# Substitutions in a nanobody against a Treponema dehydratase

The target was a 3-hydroxymyristoyl/3-hydroxydecanoyl-(acyl carrier protein) dehydratase from Treponema, possibly a single domain of it: MIHGIGEEEVIEKSESSVSLRVKIPAESDYFDGHFPAFKLLPAVAQIDLLAHYAQKYFGLPLSTPSIKRFKFSGKILPDTVVIFSIHYDKEKGRVTFEVTDASDGKSYSSGGYSV

The starting binder was a 113-residue nanobody: QVQLVESGGGLVQPGRSLRLSCAASGYTGSFVRMAWYRQAPGKQRELVASIFIDGSANYADSVKGRFTISRDNGKNTVYLQMNSLKPEDTAVYYCNVANTDYWGQGTQVTVSS

The site lay mostly on the target's β-strands. These offered charged side chains (E12, R21, D89, E98), small hydroxyl-bearing ones (S17, S19, S85, T96, T100) and the ring of H87, with a loop from A102 to S107 alongside. The nanobody reached this surface with its three binding loops, CDR1, CDR2 and CDR3. Residues are numbered sequentially along each chain, not by an antibody scheme.

All structures and binding outcomes here were computed, not measured. Each mutant of the binder was built from, and compared with, the baseline, meaning the best design up to that point.

## 1. A98->P

The A98->P substitution sharply lowered predicted affinity relative to the starting design. This CDR3 alanine had rested against target T100, and the proline mutant could not be placed reliably on the target. Proline restricts the backbone and lacks an amide hydrogen, so it may have distorted the base of the loop.

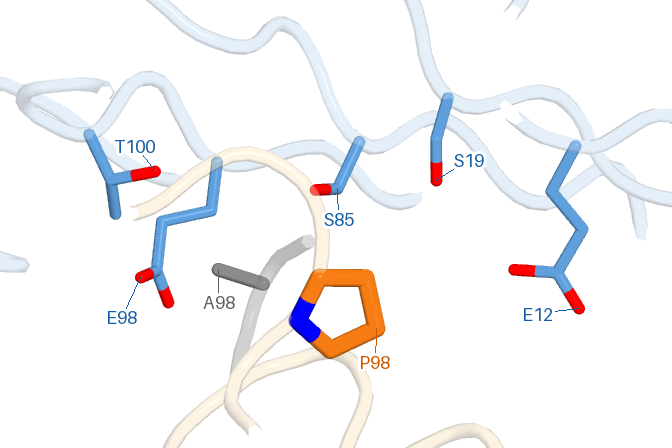
A98->P overlaid on the earlier design's pose, with the old side chain in gray, the new one in orange, and target E12, S19, S85, E98 and T100 in blue. Throughout, dashed lines are the polar contacts of just the one model drawn; the text goes by what most predictions agree on, which may be fewer bonds.

## 2. F31->G

With F31->G in place, predicted binding rose. The CDR1 phenylalanine had only grazed target E98, T100 and G105. Glycine instead made a backbone hydrogen bond to target E98, as did its binder neighbor S30. Removing an underused ring probably let the loop bring its main chain closer to the glutamate. G31 joined the baseline.

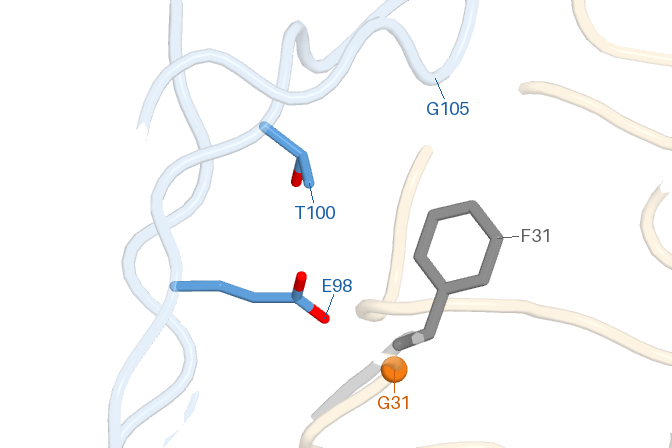
F31->G beside target E98, T100 and G105.

## 3. R33->N

The computed verdict on R33->N was much weaker binding. Arginine in CDR1 had formed a salt bridge with target E12, whereas asparagine offered a neutral hydrogen bond. Binder S50 also bonded to E12, but binder Y27 lost its packing against target G105 and S107. Hydrogen bonds apparently could not replace a positive charge opposite this acid.

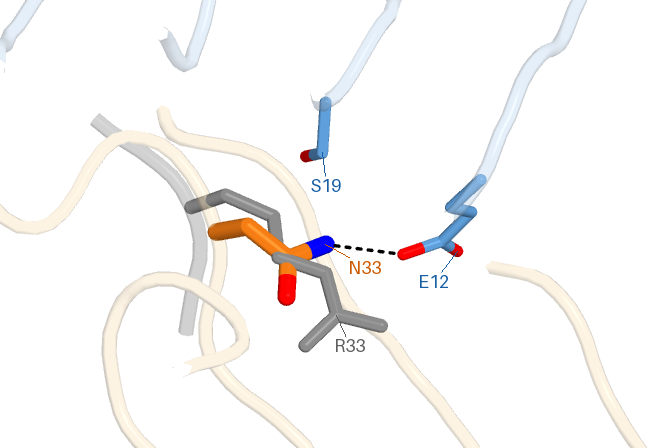
R33->N near target E12 and S19.

## 4. D54->N

In the D54->N mutant, predicted recognition of the target about equaled the baseline's. The CDR2 aspartate had touched and hydrogen-bonded to target H87 while sitting near the like charge of target D89. Asparagine removed that repulsion and bonded to D89, but gave up H87. The gain and loss may have canceled, and D54 stayed.

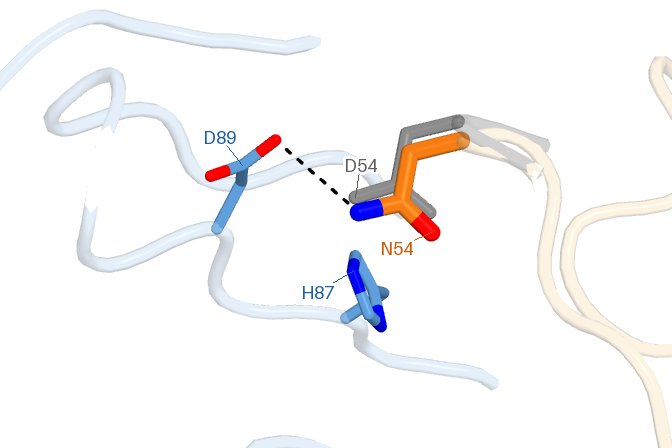
D54->N with target H87 and D89.

## 5. Y102->S

Modeled engagement of the target waned with Y102->S. Both side chains at this CDR3 position lay against target D104, but other contacts shifted: binder D101 lost its salt bridge to target R21, and binder Y27 slipped off target G105 and S107. The ring may have helped hold the surrounding loops in position.

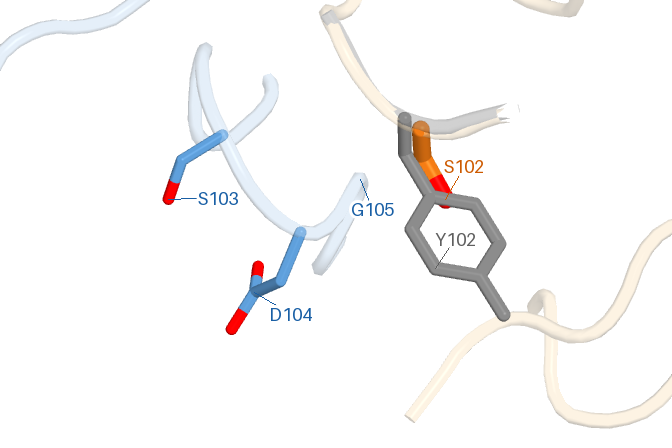
Y102->S beside target S103, D104 and G105.

## 6. V32->L

Relative to the baseline, V32->L lowered predicted affinity. Valine in CDR1 had nestled against target S85, F97 and E98. Leucine kept the backbone hydrogen bond to E98 and spread onto target I86, H87 and T96. Meanwhile, binder F52 lost its contact with H87 and binder I53 lost its contact with T96, suggesting that the larger hydrophobic side chain crowded out CDR2.

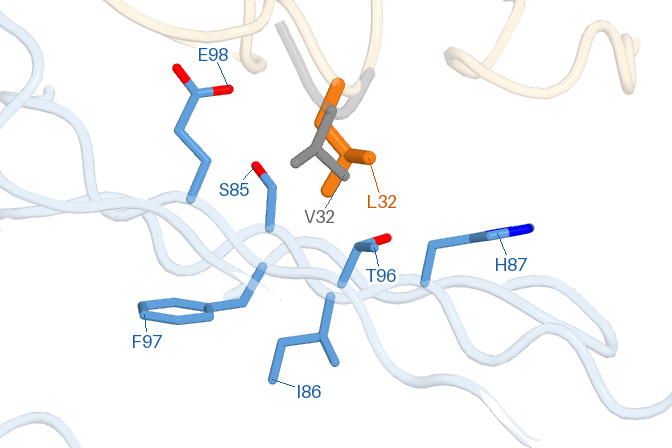
V32->L among target S85, I86, H87, T96, F97 and E98.

## 7. Y27->V

With Y27->V, predicted binding fell steeply. In the baseline, this CDR1 tyrosine hydrogen-bonded to target E98 and lay across target T100, G105 and S107. Valine touched only target K106. It seemed to lack both the reach to cover that patch and a polar group for the glutamate.

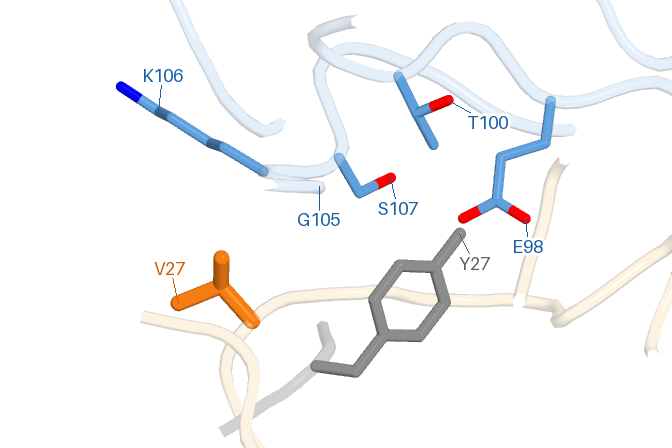
Y27->V near target E98, T100, G105, K106 and S107.

## 8. A98->L

For A98->L, the computed verdict was far worse binding. Leucine leaned on target E98, where alanine had touched target T100. Binder Y27 lost its hydrogen bond to that glutamate and its packing on the target loop, and new contacts from binder T28, S50 and F52 did not compensate. A bulky nonpolar group was probably a poor neighbor for the acid.

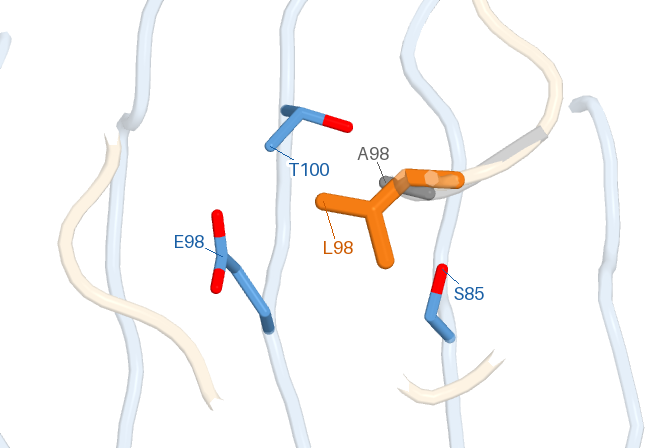
A98->L with target S85, E98 and T100.

## 9. V32->N/F52->W

In the V32->N/F52->W mutant, predicted recognition improved over the baseline. Asparagine kept valine's backbone bond to target E98 and added hydrogen bonds to the backbones of target S85 and T96 and to the T96 side chain. In CDR2, tryptophan covered target S17 and H87, as phenylalanine had, and extended over S85 and I86. Binder T28 also gained a backbone hydrogen bond to target K71.

An amide can satisfy exposed polar groups on the strands, and an indole offers a broader packing surface. Either or both could have helped, since neither was tested alone. Both entered the baseline.

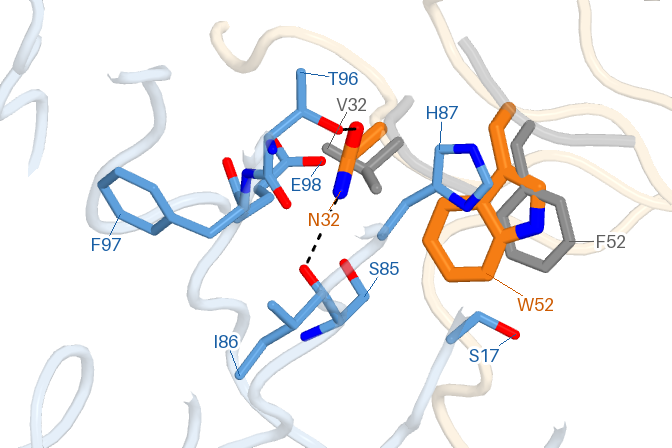
V32->N/F52->W against target S17, S85, I86, H87, T96, F97 and E98.

## 10. N99->F

Predicted engagement dropped drastically with N99->F. This CDR3 asparagine had fitted against target I11 and S19 while hydrogen-bonding to target E12 and S19. The mutant yielded no trustworthy bound arrangement, so its contacts were unknown. Phenylalanine could not supply those side-chain bonds, and it may also have been too large.

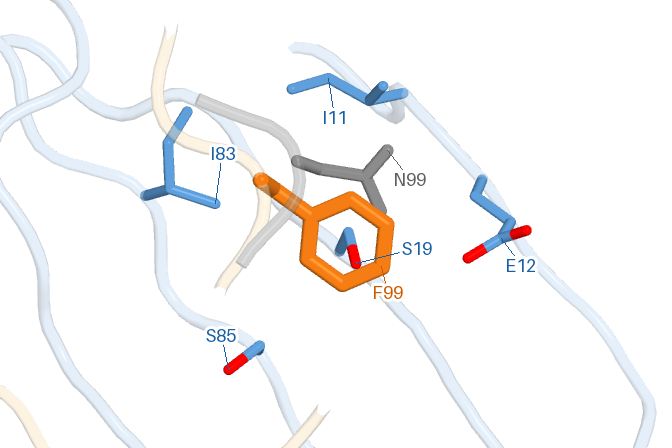
N99->F overlaid on the earlier design's pose, near target I11, E12, S19, I83 and S85.

## 11. A98->N

The A98->N substitution raised predicted affinity above the baseline's. Asparagine retained alanine's contact with target T100 and both touched and hydrogen-bonded to target S85 and E98, with a backbone bond to S85 as well. Binder S30 gained a further hydrogen bond to E98. The contrast with leucine, which has a similar shape, suggested that polarity was what suited this spot. N98 was carried forward.

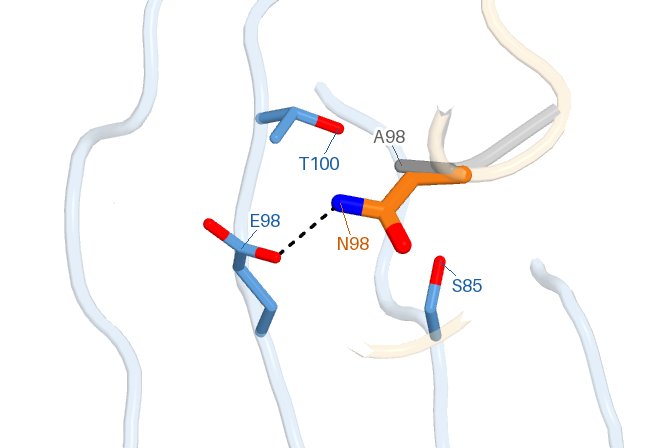
A98->N beside target S85, E98 and T100.

## 12. N98->G

With N98->G in place, predicted binding fell far below the baseline. Glycine removed the side chain that had met target S85, E98 and T100, and no dependable model of the complex emerged. Losing the amide, perhaps together with a looser CDR3, was a plausible cause.

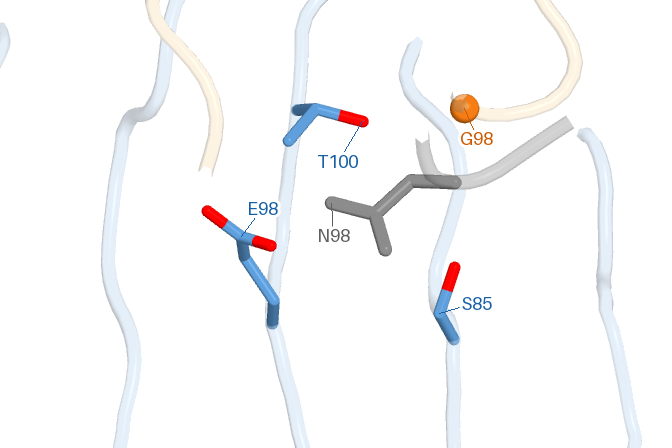
N98->G with target S85, E98 and T100.

## 13. T28->S/Y102->H

The computed verdict on T28->S/Y102->H was roughly steady binding. Serine preserved the hydrogen bond to target K71, which came from the binder's backbone. Histidine stayed against target D104 and also reached G105. Unlike serine at 102, it left the salt bridge to target R21 intact, consistent with a ring being useful there. Neither substitution was kept.

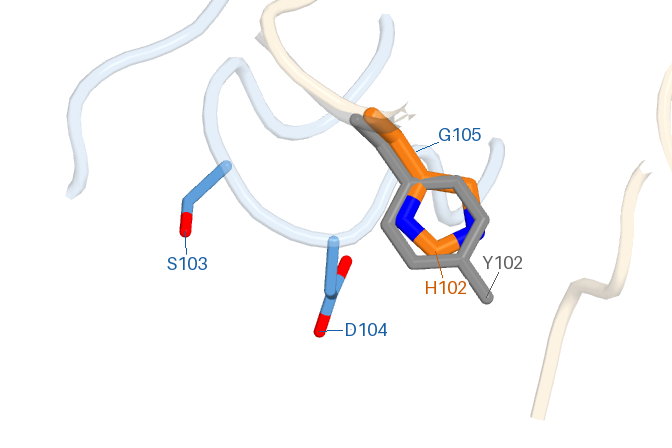
Y102->H beside target S103, D104 and G105.

## 14. G29->F

In the G29->F mutant, predicted recognition was far poorer than in the baseline. The CDR1 glycine had only brushed target E98 and S107, and phenylalanine found no lasting contact. Binder Y27, however, lost its hold on E98 and its packing against S107. Glycine probably allowed a loop shape that positioned the tyrosine.

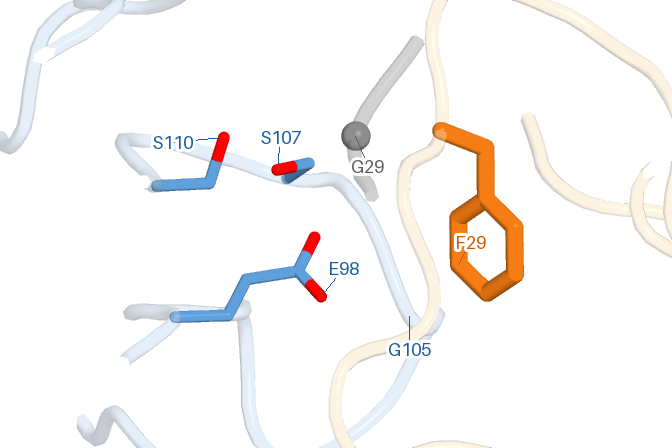
G29->F near target E98, G105, S107 and S110.

## 15. Y27->F/T100->K

Modeled engagement weakened greatly with Y27->F/T100->K. Lacking the hydroxyl, phenylalanine still met target S107 but no longer held target E98. In CDR3, threonine had sat against target A102, whereas lysine merely skimmed A102 and G105. Binder N99 also lost its hydrogen bond to target E12, and binder N98 and Y102 lost packing contacts. The effects of the two substitutions could not be separated.

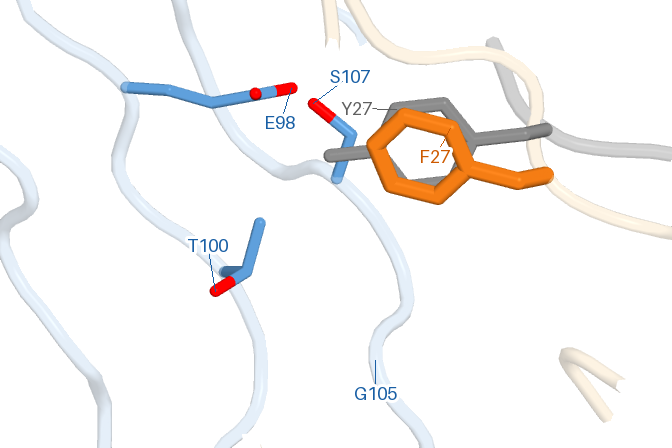
Y27->F with target E98, T100, G105 and S107.

## 16. N32->Y

Relative to the baseline, N32->Y greatly lowered predicted affinity. Tyrosine lay against target T96, F97 and E98 and kept the backbone bond to E98, but forfeited asparagine's hydrogen bonds to target S85 and T96. Binder T28, S30 and I53 lost contacts too. As with leucine here, extra bulk seemed to unsettle the neighbors.

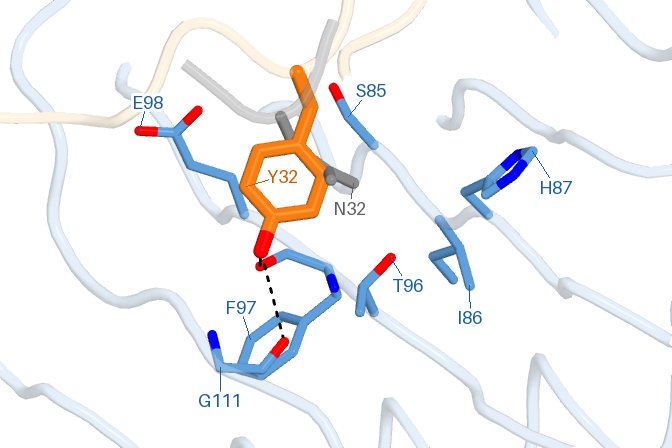
N32->Y among target S85, I86, H87, T96, F97 and E98.

## The final design and what the target favors

The best design carried F31->G/V32->N/F52->W/A98->N and was predicted to bind far better than the start, with a confidently modeled interface.

Its sequence was: QVQLVESGGGLVQPGRSLRLSCAASGYTGSGNRMAWYRQAPGKQRELVASIWIDGSANYADSVKGRFTISRDNGKNTVYLQMNSLKPEDTAVYYCNVNNTDYWGQGTQVTVSS

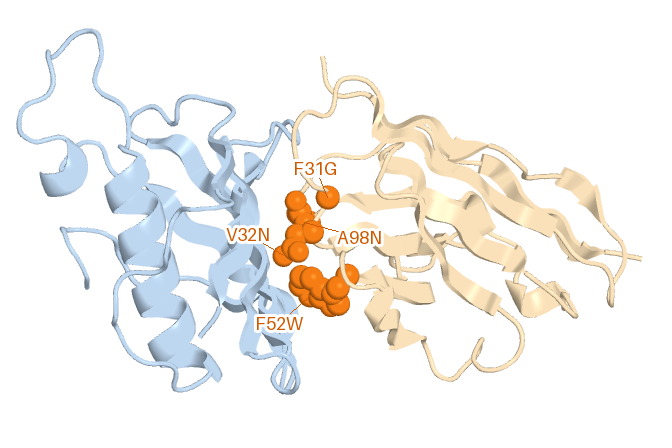
The final complex, with the target in pale blue, the binder in pale orange and side chains that differ from the start as orange spheres.

The predictions favored a binder that met these polar strands with hydrogen bonds. Target E98 was the hub, held by binder Y27, S30 and N98 and by the backbone from positions 30 to 32. Compact amides suited binder positions 32, 98 and 99, while glycines at 29 and 31 appeared to let CDR1 settle into place.

Around that center, the models favored a positive charge at binder position 33, opposite target E12. Binder D101 paired with target R21, though it was never varied. Rings fitted at particular binder positions: tyrosine at 27, tyrosine or possibly histidine at 102, and tryptophan at 52, at least alongside N32. Position 54 accepted either aspartate or asparagine.

The predictions argued against large hydrophobic or aromatic side chains at binder positions 29, 31, 32, 98 and 99, against proline or glycine at 98, and against trimming Y27, R33 or Y102. They favored side chains that matched the target's polar groups while leaving neighboring contacts in place.